Q: The target is dUTP diphosphatase from Halorhodospira: MLDPYGSCLVQHIILDPRLREERYKMRRASAQAAGIDVRACIDEPLTLRPGAKELVPLGVALNIDDAWACALLMPRSGLAHKHGLTLSNSVGLIDSDYQGQVFASVYHTGCPDREYTIEPMERIGQLVFAPVFRVDLVEVTEFAPSERGEGGFGSSGAA

The starting binder is a nanobody, numbered sequentially along its chain: QVKLEESGGGLVQAGGSLRLSCAASGSDVSFAVMGWFRQAPGKEREFVADIVLSSGRTYYADSVKGRFTIYRDNYKNTVYLQMNSLKPEDTAVYYCNAIADDLRTGYWGQGTQVTVSS

Predicted starting complex, target first:
């Protein structure tokens, strides 16, 4: 159960045993960090040329098991800014019933225009857990007026 | 409606070989990753091997490296696990696993038994 003002428990299965080693254990970078670091669970260095993308195993599976929650796989800002290594889908959405291995679709933006090599167990992303609303969309033809909606659909000033 | 069908299991003597096949069927599903897990009696299911279908990259558990090879059929959603130099500790039910291109949907087969006798 997710409590937005407290902690919650998320089951995870370690698929790559190196993640049980203290140096590679999944953890937040600091007590207040939003993300939990995830690592490239590869055996040999992986070189990406500018513009390339690769699916990289992260060595874990999750069981969030709460339709009001998801996980977001995020890039590391330092890798993206300095080395152009980001995620091809920008953010990976992980549904609460997805129990397969989590993969990162890593992407080299081409800036800088030089190769980047991912080393085994390098931190390449982070997981952020977030609450989500269960939304039912209701179709309408106009909205009630609002200050921000001036000149928009349903504005009484525009009618 | 996606189905994964494993085949190729059986009884084999230690040092022998088997080839497992996993054929995927389903009208609208494209896969990003296919692979194999196994479960021995009284143990948890463990990763064996997978292949990233777009790149052909493969990943193996340490216990099978050098002995097992995963590869794909270029014409259809089928992957193979060639198992050489089999040991009694390889005895398990082997499950095919597939991850859809959305990276959000996973599928499992029903399993095929591999038994390696001394």
């Amino acid at each position: 159960m997710l409590d937005p003002y407290g902690s919650c428990l998320v089951q995870h299965i370690i698929l790559d045993p190196r993640l049980r080693e203290e140096r590679y254990k999944m953890r937040r970078a600091s007590a207040q960090a939003a993300g939990i670091d995830v690592r490239a669970c590869i055996d040999e260095p992986l070189t990406l040329r500018p513009g390339a993308k690769e699916l990289v195993p992260l060595g874990v599976a999750l069981n969030i098991d709460d339709a009001w929650a998801c996980a977001l796989l995020m890039p590391r800002s330092g890798l993206a800014h300095k080395h152009g290594l980001t995620l091809s889908n920008s953010v990976g959405l992980i549904d609460s019933d997805y129990q397969g291995q989590v993969f990162a679709s890593v992407y080299h933006t081409g800036c800088p225009d030089r190769e980047y090599t991912i080393e085994p167990m390098e931190r390449i992303g982070q997981l952020v857990f977030a609450p989500v609303f269960r939304v039912d969309l209701v179709e309408v033809t106009e909205f009630a007026p609002s200050e921000r909606g001036e000149g928009g659909f349903g504005s009484s000033g525009a009618a | 409606q996606v189905k994964l069908e494993e085949s190729g299991g059986g009884l084999v003597q230690a040092g022998g070989s088997l080839r497992l096949s996993c054929a995927a069927s389903g009208s609208d599903v494209s896969f990003a990753v296919m692979g194999w897990f196994r479960q021995a009696p009284g143990k948890e299911r463990e990763f064996v091997a997978d292949i990233v279908l777009s790149s052909g990259r493969t990943y193996y558990a340490d216990s099978v490296k050098g002995r097992f090879t995963i590869y794909r059929d270029n014409y259809k959603n089928t992957v193979y696990l060639q198992m050489n130099s089999l040991k009694p500790e390889d005895t398990a039910v082997y499950y095919c696993n597939a991850i859809a291109d959305d990276l959000r949907t996973g599928y499992w087969g029903q399993g095929t038994q591999v038994t390696v006798s001394s």

All structures and binding outcomes here are predictions from modeled complexes, not measurements.

Does the binder mutation R57K improve binding, or is it a liability?

A: It's a predicted liability. Arg57 in the binder's CDR2 rests against target Leu46 and forms a salt bridge with target Glu54. The shorter lysine keeps the charge but hardly reaches either residue.

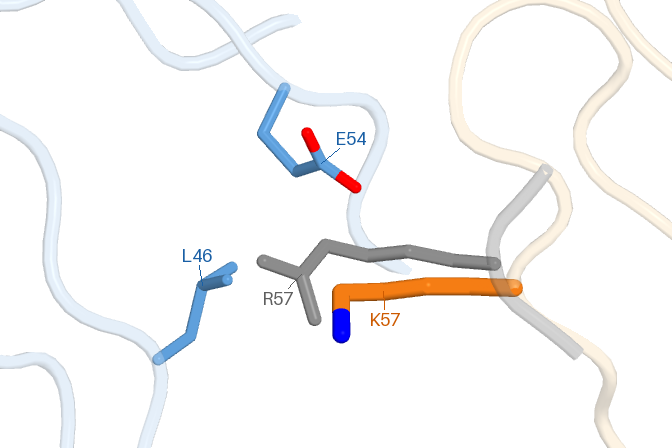
R57K, with the old side chain in gray, the new one in orange, and target Leu46 and Glu54 in blue. Here and below, any dashes link polar atoms that lie close in one sampled model; some don't hold up in repeat predictions, and the text doesn't count them.

Q: True or false: S55R would boost affinity for the target.

A: False; predicted affinity goes down. Ser55 in CDR2 only grazes target Glu54, whereas arginine lies against it and forms a salt bridge. That added contact doesn't explain the decline.

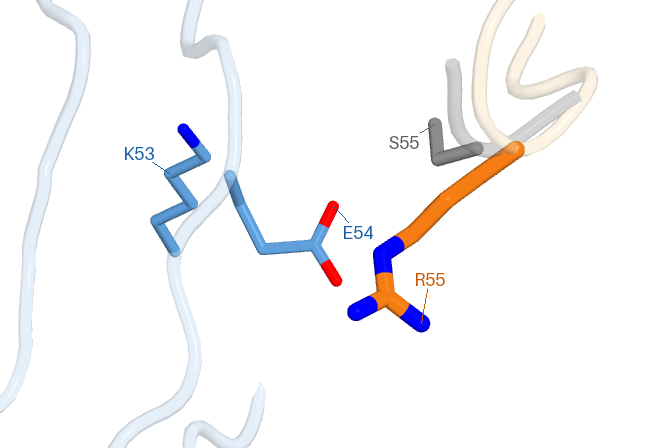
S55R beside target Lys53 and Glu54.

Q: With I99L, would the complex be more or less stable?

A: More stable in the model, so I99L enters the parent sequence. This CDR3 side chain switches from target Phe103 to Tyr98, while binder Asp50 picks up contact with Phe103. Leucine branches farther from the backbone than isoleucine, which may suit this aromatic patch.

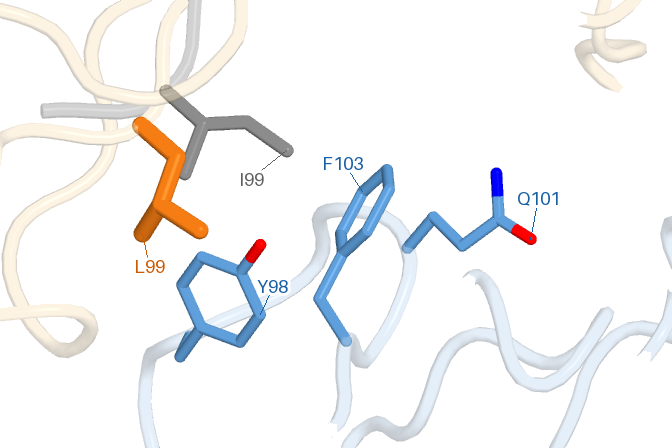
I99L with target Tyr98, Gln101 and Phe103.

Q: Does V33E help binding or hurt it?

A: It's predicted to hurt. Valine and glutamate at this CDR1 position both touch target Phe103, but binder Leu103 loses contact with target Leu55. Placing a charge against a nonpolar ring is probably costly.

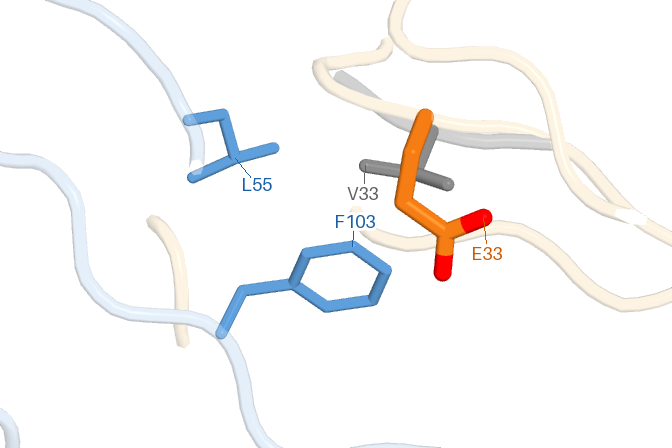
V33E near target Leu55 and Phe103.

Q: True or false: Y59M would raise affinity.

A: True, computed affinity goes up, and Y59M joins I99L in the parent sequence. Tyr59 in CDR2 contacts target Ile42 and Pro57. Methionine keeps Pro57 and trades Ile42 for target Leu15, Cys41, Gly59 and Gln101, suggesting that a flexible nonpolar chain fits here better than a rigid ring.

Elsewhere, binder Val52 gains contact with target Phe103, and binder Trp108 with target Gln99. Binder Phe37 and Asp50 lose their packing against target Leu15 and Phe103, respectively, and binder Lys65 loses its salt bridge to target Asp43.

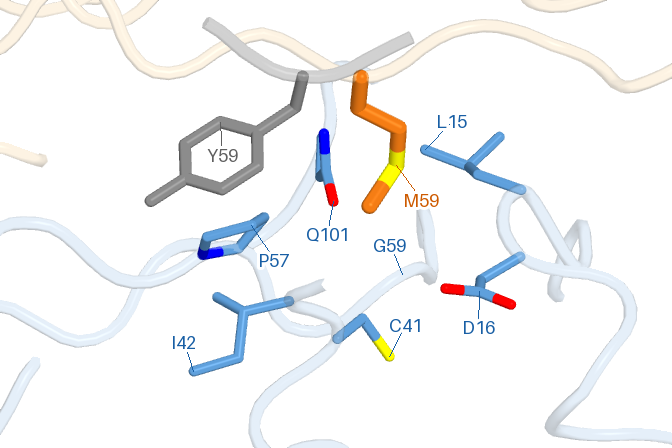
Y59M among target Leu15, Cys41, Ile42, Pro57, Gly59 and Gln101.

Q: If L99P went into the binder, would the complex be more or less stable?

A: Far less stable, by prediction. Proline touches target Tyr98 as leucine does, so the contacts don't account for this. Its constrained backbone and missing amide hydrogen may disturb CDR3.

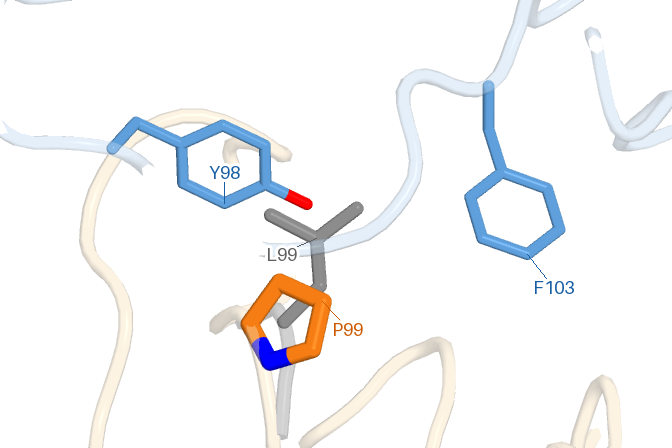
L99P beside target Tyr98 and Phe103.

Q: Is S55A an improvement or a liability?

A: Neither; it's predicted to be neutral, and the parent sequence keeps Ser55. Both side chains only brush target Glu54, so the hydroxyl seems to contribute little. Binder Met59 loses contact with target Pro57 at no evident cost.

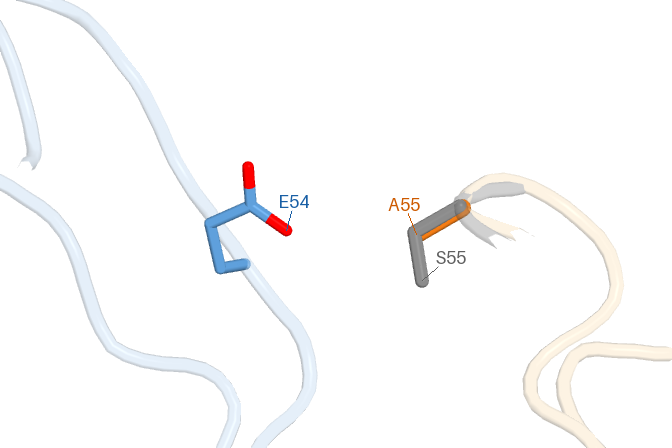
S55A near target Glu54.

Q: True or false: V52W would strengthen binding.

A: False; predicted affinity falls sharply. Val52 in CDR2 sits against target Leu55 and Phe103. Tryptophan keeps both, reaches target Pro57 and hydrogen-bonds to the Leu55 backbone, while binder Met59 loses Pro57. Despite its added contacts, the large ring may crowd the interface.

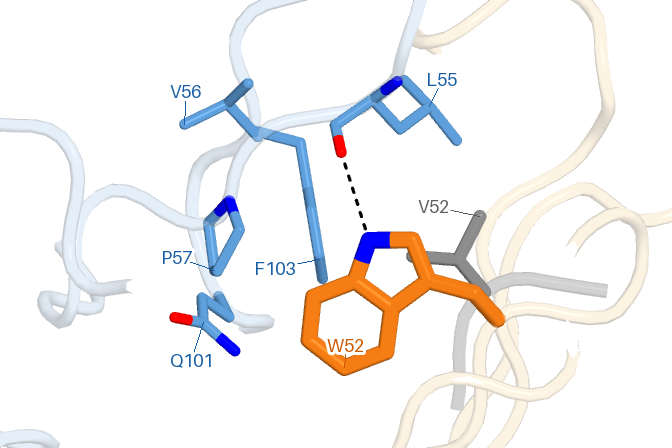
V52W with target Leu55, Pro57 and Phe103.

Q: Would G106D make the complex more or less stable?

A: About equally stable in the model, so it isn't carried forward. Gly106 in CDR3 scarcely meets target Tyr98. Aspartate makes fuller contact, but binder Trp108 loses target Gln99, and the changes may cancel.

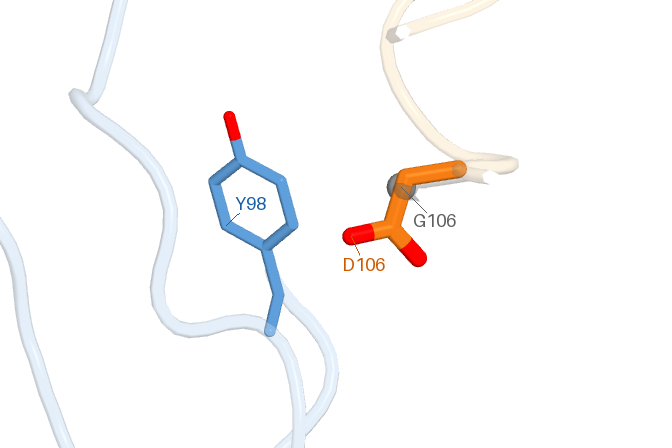
G106D beside target Tyr98.

Q: Does D50W improve binding, or is it a liability?

A: It's a large predicted liability. Asp50 in CDR2 hydrogen-bonds to target Gln101, and tryptophan exchanges that bond for packing against target Pro57 and Phe103. Binder Arg57, Lys65 and Leu99 gain interactions, but binder Val52, Met59 and Trp108 lose target Phe103, Pro57 and Gln99, respectively. The ring seems to displace its neighbors.

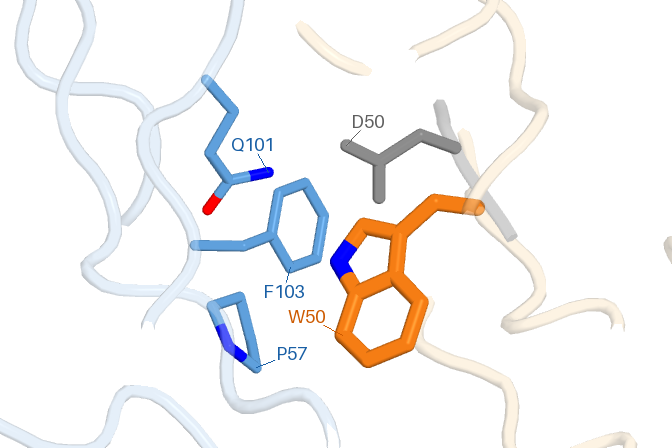
D50W with target Pro57, Gln101 and Phe103.

Q: True or false: R57L would boost affinity.

A: False; computed affinity stays level, and Arg57 remains. In the current parent sequence, it touches target Leu46 and Pro57, without its earlier salt bridge. Leucine touches target Ile42 and Pro57, apparently a comparable nonpolar fit.

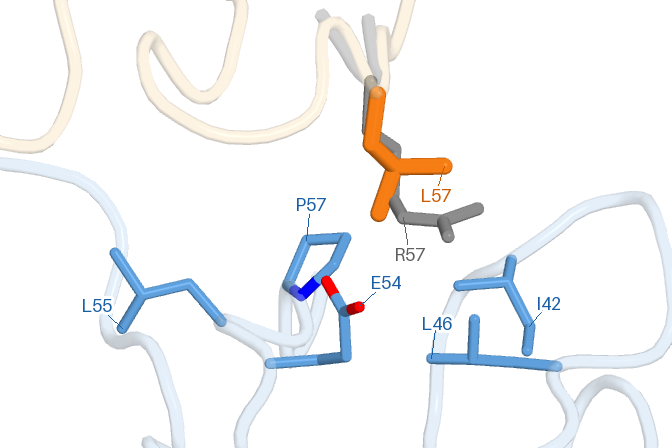
R57L among target Ile42, Leu46, Glu54 and Pro57.

Q: With M59K, is the complex more or less stable?

A: Much less stable, as modeled. Lysine gives up methionine's contacts around target Leu15, Cys41 and Pro57 for salt bridges with target Asp16 and Asp43, close to the like charge of target Arg18. Binder Phe47, Val52 and Trp108 also lose contacts, while binder Lys65 and Leu99 gain some. The charge pairs apparently cannot replace the nonpolar packing.

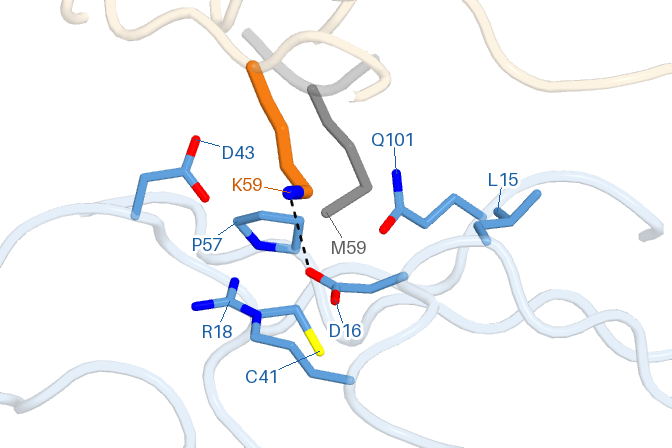
M59K with target Leu15, Asp16, Arg18, Cys41, Asp43 and Pro57.

Q: Does M59T help or hinder binding?

A: It's predicted to hinder it greatly. Threonine only skims target Pro57 and Gln101, and binder Trp108 loses target Gln99. The side chain is probably too short to reach target Leu15 and Cys41 as methionine does.

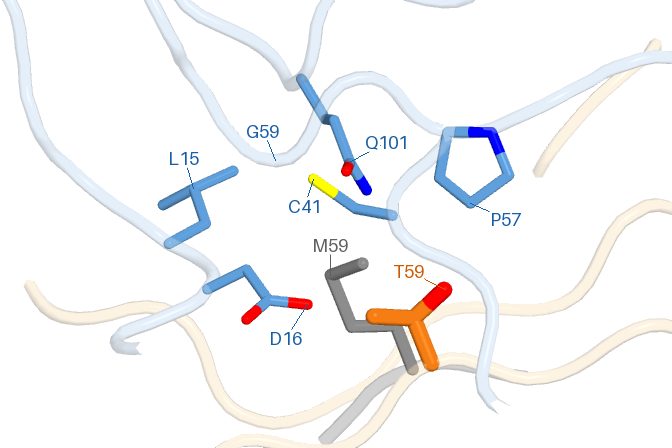
M59T among target Leu15, Cys41, Pro57 and Gln101.

Q: True or false: R57H would increase affinity.

A: False; expected affinity goes down. Histidine retains target Pro57 but loses Leu46, without picking up target Ile42 as leucine does. Contact with one of those aliphatic residues may be what matters, which would also fit the lysine variant.

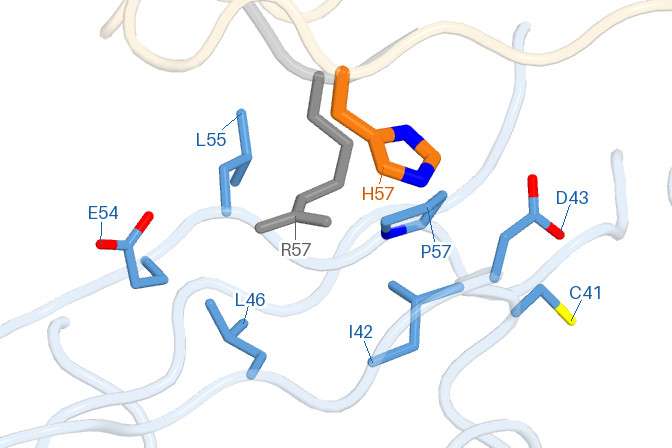
R57H near target Ile42, Leu46, Glu54 and Pro57.

Q: Would L99F leave the complex more or less stable?

A: About equally stable by prediction, so the parent sequence keeps Leu99. Phenylalanine holds on to target Tyr98 and adds Phe103, while binder Leu103 shifts from target Leu55 to Asn89. There seems to be room for a ring, but no benefit from it.

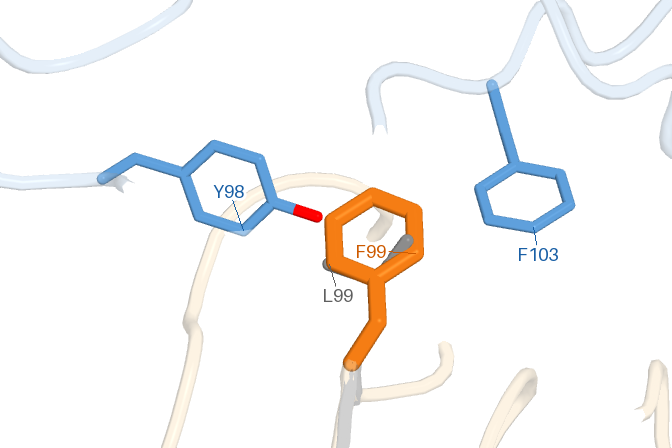
L99F beside target Tyr98 and Phe103.

Q: Is D50F an improvement or a liability?

A: A large liability in the model. Like tryptophan, phenylalanine lies against target Pro57 and Phe103 and forfeits the hydrogen bond to target Gln101. Binder Lys65 regains its salt bridge to target Asp43, but binder Val52 and Trp108 lose target Phe103 and Gln99, respectively. Neither variant separates the cost of added bulk from that of the lost bond.

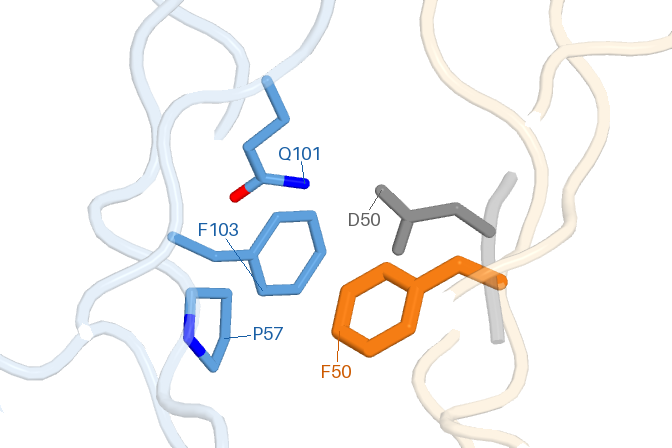
D50F with target Pro57, Gln101 and Phe103.

Q: Which design comes out best overall?

A: The one carrying I99L and Y59M. It is predicted to bind far better than the starting nanobody, with moderate confidence in the modeled interface.

Its sequence is: QVKLEESGGGLVQAGGSLRLSCAASGSDVSFAVMGWFRQAPGKEREFVADIVLSSGRTMYADSVKGRFTIYRDNYKNTVYLQMNSLKPEDTAVYYCNALADDLRTGYWGQGTQVTVSS

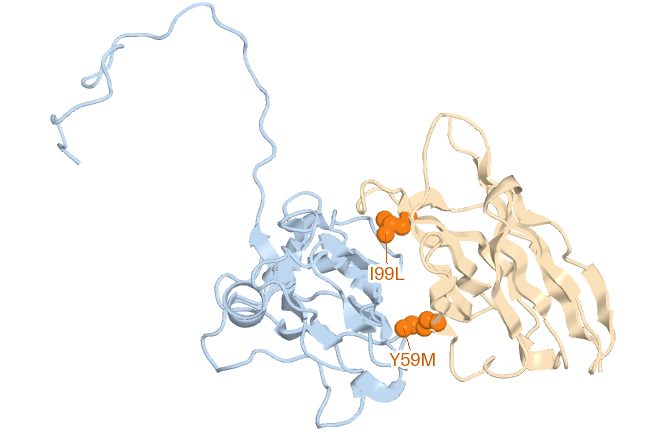
The whole complex, with the target in pale blue, the binder in pale orange, and binder Met59 and Leu99 as orange spheres.

Q: What does this target want from a binder?

A: The predictions favor nonpolar side chains of fitting size and shape. Binder position 59 does best with a long, flexible methionine reaching target Leu15, Cys41 and Pro57. Binder position 99 takes leucine or phenylalanine against target Tyr98, and position 57 takes arginine or leucine near target Pro57. Compact valines at binder positions 33 and 52 cover target Phe103.

Around them, the best model has binder Phe47, Leu103 and Trp108 against target Leu15, Leu55 and Gln99, respectively, and a salt bridge from binder Arg104 to target Asp95, though no variant mutates these residues. Binder Asp50, hydrogen-bonded to target Gln101, appears worth keeping.

In the binder, the predictions disfavor large rings at 50 or 52, proline at 99, glutamate at 33, lysine or histidine at 57, and threonine at 59. They also caution against chasing salt bridges: arginine at 55 and lysine at 59 both form them, yet both lower predicted affinity.